# Side-chain substitutions in a minibinder for EsaM

Target, EsaM from Pseudomonadota: MDLQWQRQTELWLRLMGASPQPSANSLTLNRGRDRVFLEQDQGRARLTLARSLPVPQRQPTLLRLLQLLQPEAGGGIPLRTWLAGDALWISAAAPPDSGAEQWTELARRQRRLLDRVMENPNENGQ

Starting binder: MKELLEEIYAKVEELEKSKNKDIVGKARLLKKIAQEAIGSGPPDMAEIFESVISALKDLLEEDANQ

Co-folded model of the target and the binder:
Amino acid sequence: MDLQWQRQTELWLRLMGASPQPSANSLTLNRGRDRVFLEQDQGRARLTLARSLPVPQRQPTLLRLLQLLQPEAGGGIPLRTWLAGDALWISAAAPPDSGAEQWTELARRQRRLLDRVMENPNENGQ
Amino acid sequence: MKELLEEIYAKVEELEKSKNKDIVGKARLLKKIAQEAIGSGPPDMAEIFESVISALKDLLEEDANQ
């Protein structure tokens, strides 16, 4: 276990408002219908969000998210998204040399993006 | 990268044979999304292409179950 990884994951848990956990290369938090994953991937953190969706919402939400990824690609962090099981998944590698604060912001950005996509998809043409 | 785009085009071509107009429309949308990603740079483009391929595989499975 890398001591820097351990320190950053402990801080990340506090920033996310989670109970302390033993350090690990992979951590999972449950936040309502959302599961948030922090993993070490080839020396970088990877932040993944999985949100359980009703069957009728899965494919439409995925397609809307994919359409939005083009404008967001210039934001500097590539996102990958897919359907698996009962959930829509969003994943991104955090920037190199990032720490708990950047990981927390990435997790919050993933949630905000998904919330925006689901808010009112066709109601007022937004 | 070229291989991912070729995979996307092949899957869309297969889906365009579908009798389900909704599936054809979604496949064409996914092709357009991938085409618009060209020029985004390797990490962004690769992640978008992989996401599109995953969605196209889902459509192929849906089409086969009709």

Every structure and every change in binding described here was computed, not measured.

## Acidic positions on binder helix 3

In round 1, the binder substitution E47D was predicted to be severely damaging. E47 had formed a salt bridge with target R46 and rested against target P78 and R80. Aspartate kept the packing but lost the salt bridge, probably because its chain, one methylene shorter, could not carry the charge far enough.

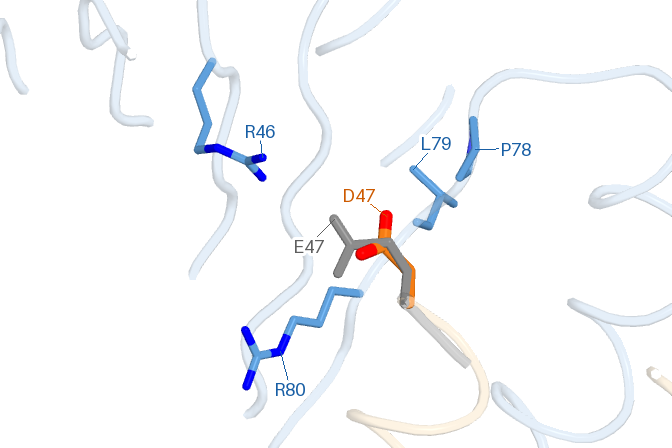
Binder E47D, with the old side chain in gray, the new one in orange, and target R46, P78, L79 and R80 in blue. Dashes in these pictures mark polar contacts in a single prediction; a bond that most other predictions lack is treated as absent in the text.

Round 2 tried D44M, which made the binder much less likely to bind, by the model. D44 had lain against target P78. With methionine there, no reliable bound arrangement emerged, so the contacts could not explain the loss. The starting sequence remained the best design so far.

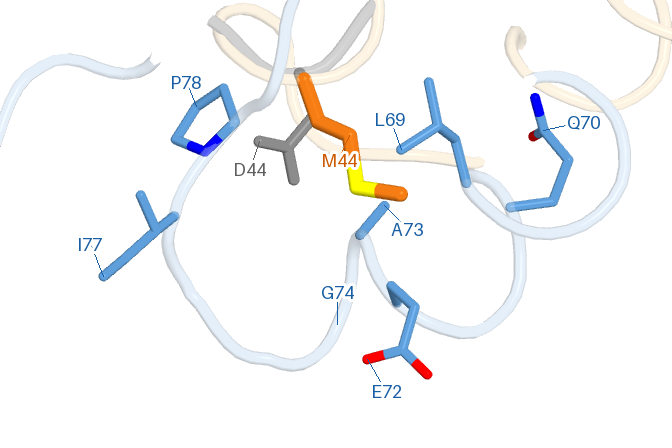
D44M laid onto the earlier design's pose, near target L69, Q70, I77 and P78.

## Binder helix 2 opposite target Q70

S40L, in round 3, was expected to reduce affinity sharply. The serine had only grazed Q70 in a target loop, and the leucine variant could not be placed on the target with confidence. Adding hydrophobic bulk at this position was apparently not enough to make a useful contact.

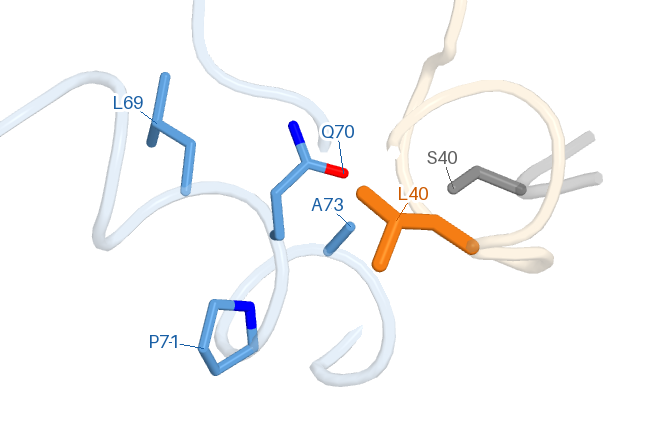
S40L superimposed on the earlier pose, beside target L69, Q70 and P71.

Round 4 introduced A37G, and binding became far less likely in the model. A37 had made only slight contact with target Q70, yet the variant had no dependable binding mode. Glycine makes a backbone more flexible and generally weakens helices, so the alanine may have mattered mainly for the shape of helix 2.

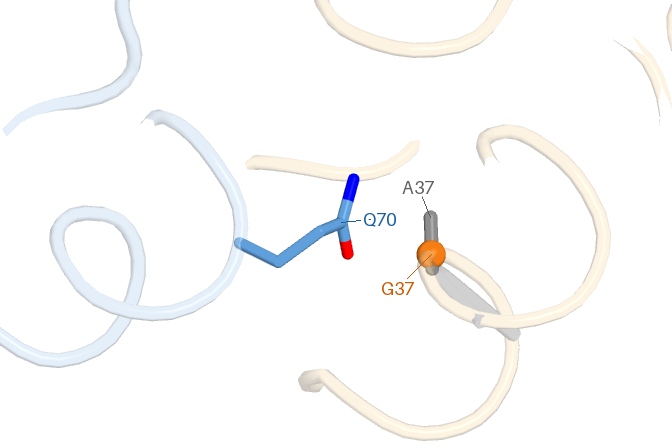
A37G overlaid on the earlier pose, with target Q70.

## The contacts with target Q59

In round 5, K26M was predicted to be highly damaging. K26, on binder helix 2, had hydrogen-bonded to target Q59 while leaning on target L63. The variant's position on the target was uncertain. Methionine resembles the nonpolar stem of lysine but lacks its amino group, which suggested that the polar tip was important.

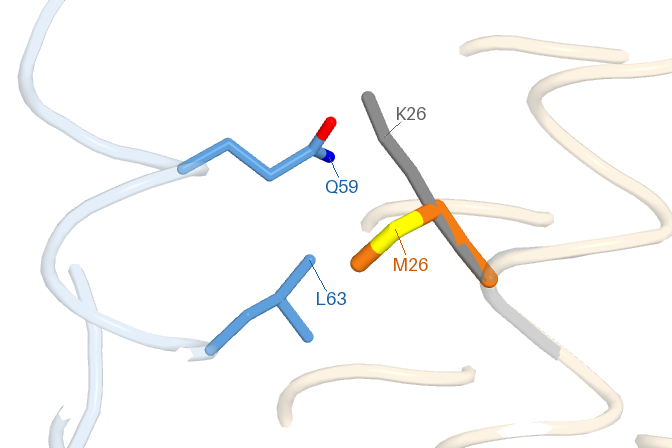
K26M placed on the earlier pose, next to target Q59 and L63.

E62L followed in round 6 and was expected to reduce affinity greatly. E62, on binder helix 3, had also hydrogen-bonded to target Q59, something a leucine side chain cannot do. No convincing complex was obtained, possibly because a polar anchor had been removed. The starting sequence was kept.

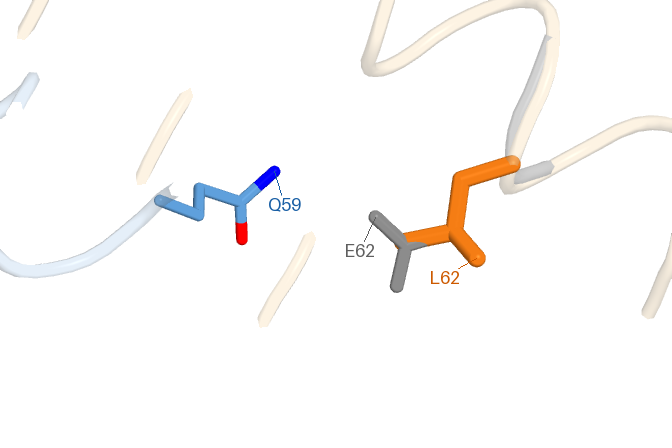
E62L laid onto the earlier pose, with target Q59.

## Along the target loop from L69 to P78

Round 7 tested S40W, which was predicted to be advantageous. Where serine had merely brushed target Q70, tryptophan hydrogen-bonded to the backbone of target L69 and spread across target L69, Q70, P71, G76, I77 and P78. Its indole ring combines a broad, flat face with an NH donor, a pairing that seemed to suit a loop offering proline rings and accessible backbone. S40W was carried forward in the best design so far.

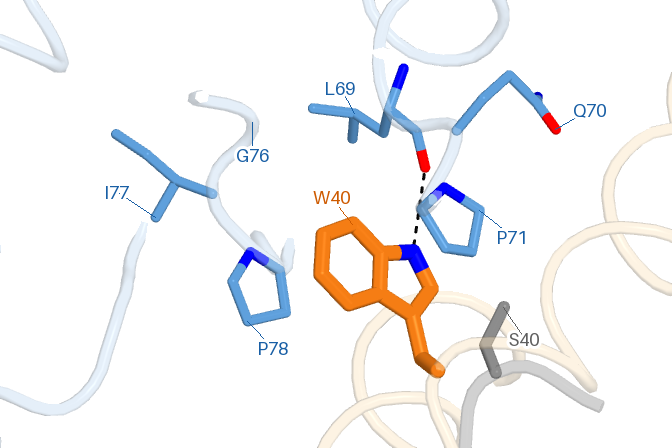
S40W among target L69, Q70, P71, G76, I77 and P78.

With G39L in round 8, the model rated binding far less likely than for the best design so far. G39 had been only marginally in contact with target P71, and the variant gave no trustworthy placement. Leucine may have crowded the loop or the binder's own neighboring residues. Glycine stayed.

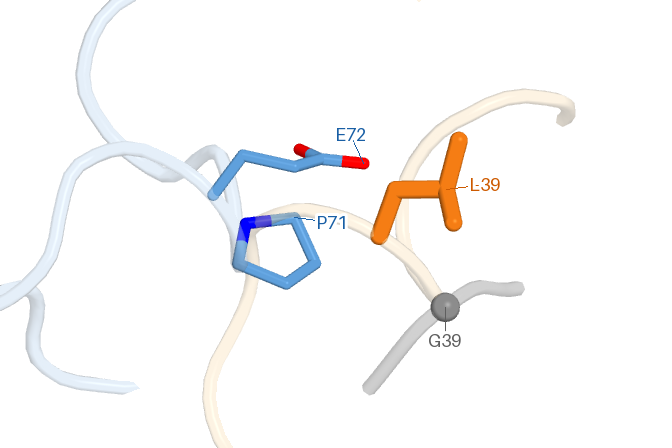
G39L superimposed on the earlier pose, near target P71 and E72.

In round 9, W40Y was expected to reduce affinity. Tyrosine still lay against target Q70 and P71, but it lost the backbone hydrogen bond to target L69 and the packing with L69, G76, I77 and P78. Taken with the serine and leucine results, this suggested that the site rewarded the particular size and donor geometry of indole. W40 was retained.

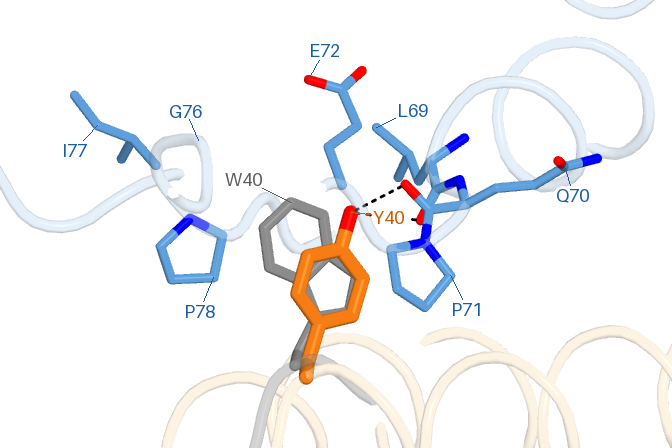
W40Y with target L69, Q70, P71, G76, I77 and P78.

E36R, the substitution in round 10, was expected to enhance affinity. On binder helix 2, glutamate had scarcely reached target Q70 and P71, whereas arginine hydrogen-bonded to the backbone of target L66, Q67 and L69, where a helix runs into the loop. Carbonyl oxygens at the end of a helix carry partial negative charge, so the gain may have come from removing a nearby acid as much as from the new bonds. R36 joined W40 in the best design so far.

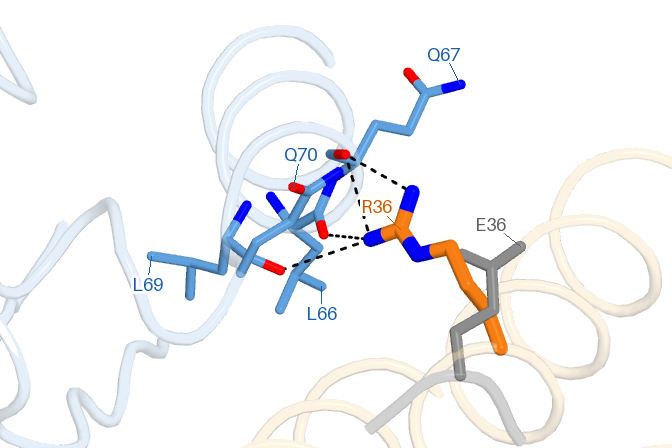
E36R beside target L66, Q67, L69 and Q70.

## The target strand at T81 and helix at L66

Round 11 made the substitution S51W, predicted to be very damaging. S51, on binder helix 3, had sat against target T81 and hydrogen-bonded to its backbone. The tryptophan variant found no well-defined position on the target. A serine so close to the strand's main chain probably left too little room for a large ring.

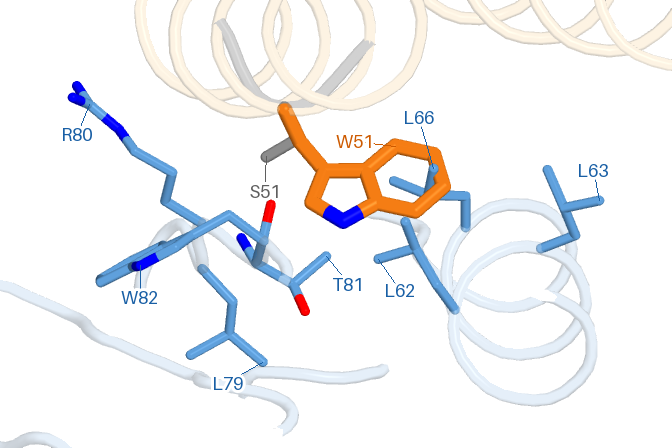
S51W overlaid on the earlier pose, among target L62, L63, L66, R80, T81 and W82.

In round 12, S51T left the binder much less likely to bind, by the model. Threonine retains a hydroxyl like the one that had bonded to target T81, but the complex could not be modelled with confidence. Its extra methyl group may have crowded the strand or turned the hydroxyl away. Even a conservative substitution can be disruptive at a close contact.

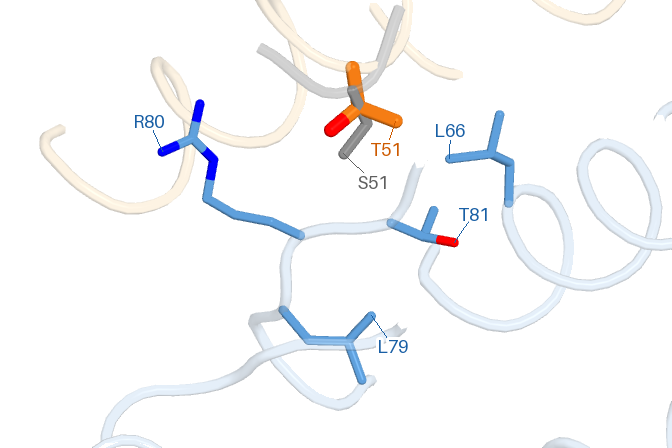
S51T with target L66, L79, R80 and T81.

For I33Q, in round 13, the expected reduction in affinity was large. I33, on binder helix 2, had nestled against target L66 and Q67, and no credible bound structure was found without it. Glutamine presumably put a polar amide where a nonpolar surface fitted better. The best design so far kept both I33 and S51.

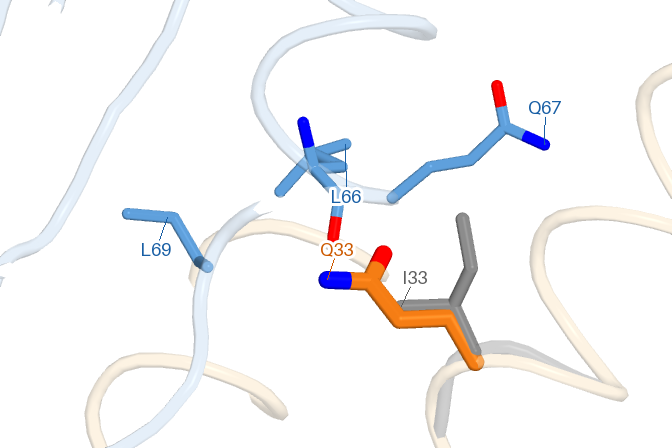
I33Q placed on the earlier pose, facing target L66, Q67 and L69.

## The target loop and its flanks

Round 14 tried D44F, which made binding more likely, by the model. In the best design so far, D44 had touched target P71 and P78. Phenylalanine kept those contacts and added target G76, although binder R36 lost its hydrogen bond to the backbone of target L69.

Aromatic rings often stack well on proline, which may explain why phenylalanine fared better than flexible methionine. Methionine had been tested before W40 and R36 were present, however, so the surroundings also differed. D44F was carried forward.

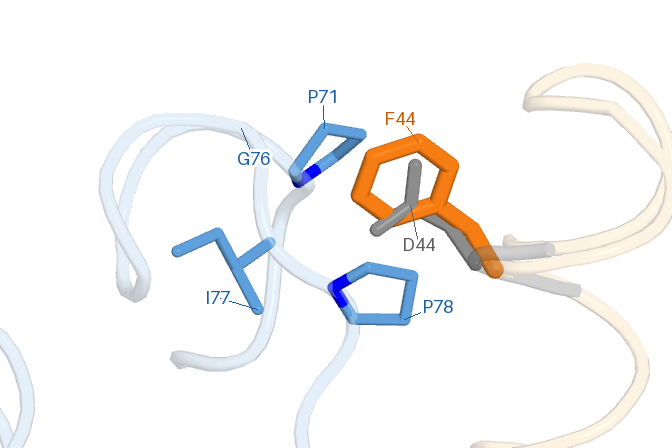
D44F next to target P71, G76, I77 and P78.

In round 15, R36Y was predicted to be tolerated, with little change either way. Arginine had lain along target Q67 and hydrogen-bonded to the backbone of target L66 and Q67, while tyrosine only skimmed target Q70. Since those bonds could be lost at no clear cost, the benefit of E36R may have owed more to removing glutamate. R36 was kept.

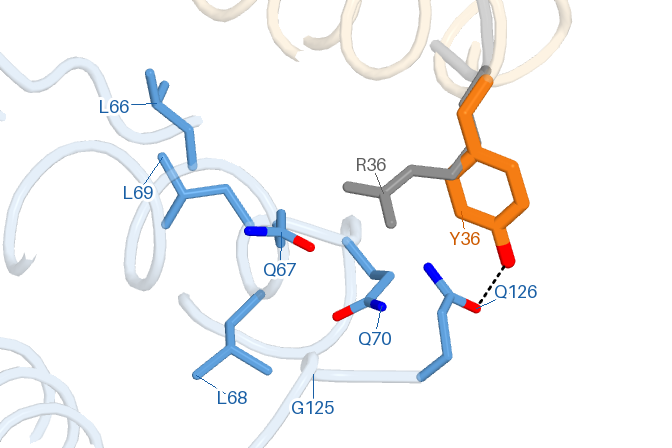
R36Y near target L66, Q67, L69 and Q70.

S51D, in round 16, was expected to reduce affinity. Aspartate preserved the packing and backbone hydrogen bond with target T81, and it added packing and a salt bridge with target R80. Elsewhere, binder L29 gained contact with target L63, while binder K26 stopped packing against target Q59 and binder E50 against target R80. These mixed changes did not clearly explain the result, but the cost of partly burying a charge may have outweighed the salt bridge. Serine remained.

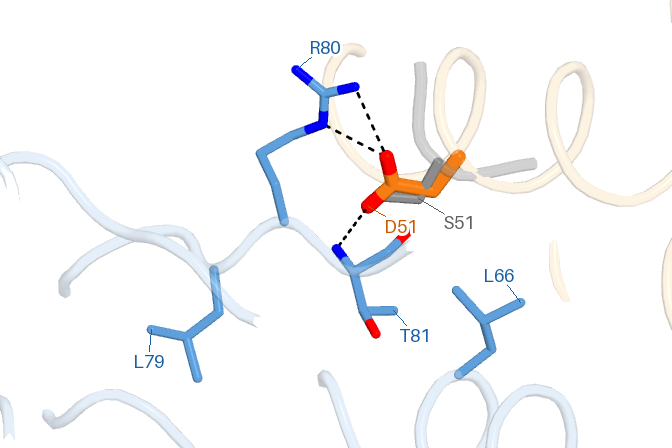
S51D beside target L66, L79, R80 and T81.

Round 17 tested L29I, which left the predicted affinity about the same. Leucine, on binder helix 2, had rested on target Q67. Isoleucine made only glancing contact with target L63 and Q67, and binder K26 lost its packing against target Q59. These contacts apparently contributed little, and with no gain from the substitution, L29 stayed.

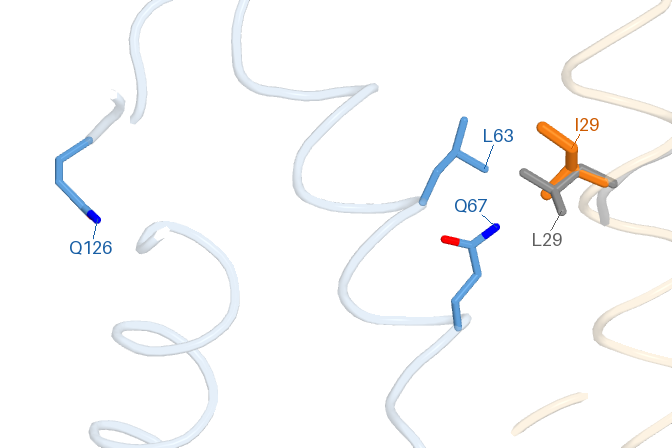
L29I with target L63, Q67 and Q126.

## The interface as a whole

The best design overall combined E36R, S40W and D44F. By the model, it was far more likely to bind than the starting sequence, and its interface was predicted with confidence.

Final binder: MKELLEEIYAKVEELEKSKNKDIVGKARLLKKIAQRAIGWGPPFMAEIFESVISALKDLLEEDANQ

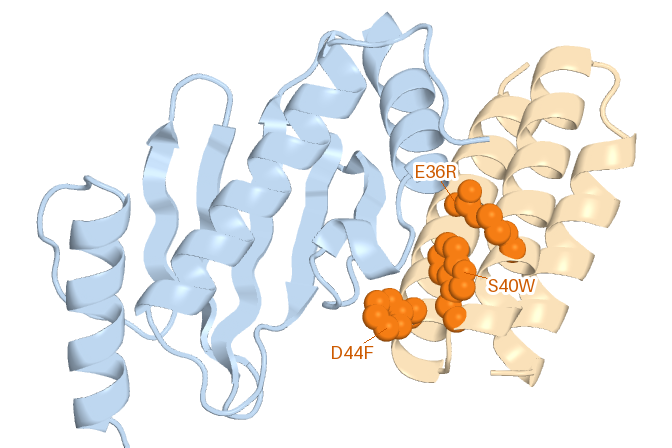
The whole final complex, with the target in pale blue, the binder in pale orange, and the side chains changed by E36R, S40W and D44F as orange spheres.

Against EsaM, the predictions favored aromatic side chains facing the target loop. In the final complex, binder W40 covered target L69, Q70 and P71, though without its earlier hydrogen bond, and binder F44 covered target P71, G76 and P78. Along the target helix, they favored nonpolar packing, notably binder I33 against target L66 and Q67. Binder L30 and I48 also met target L63 and L69, respectively, but were never varied.

The favored polar contacts were specific: a small serine at binder position 51 for the backbone of target T81, and K26 and E62 for hydrogen bonds to target Q59. Binder position 47 did better with the longer acid, glutamate, whose salt bridge was with target R46 at the start and target R80 in the final complex. There was more freedom at binder position 36, where arginine improved on glutamate and tyrosine did about as well, and at position 29, which accepted leucine or isoleucine.

The predictions argued against replacing binder S51 with a bulky, branched or acidic residue, making position 33 polar, or making positions 26 and 62 nonpolar. They also disfavored glycine at 37, leucine at 39, leucine or tyrosine at 40 and, in the starting background, methionine at 44.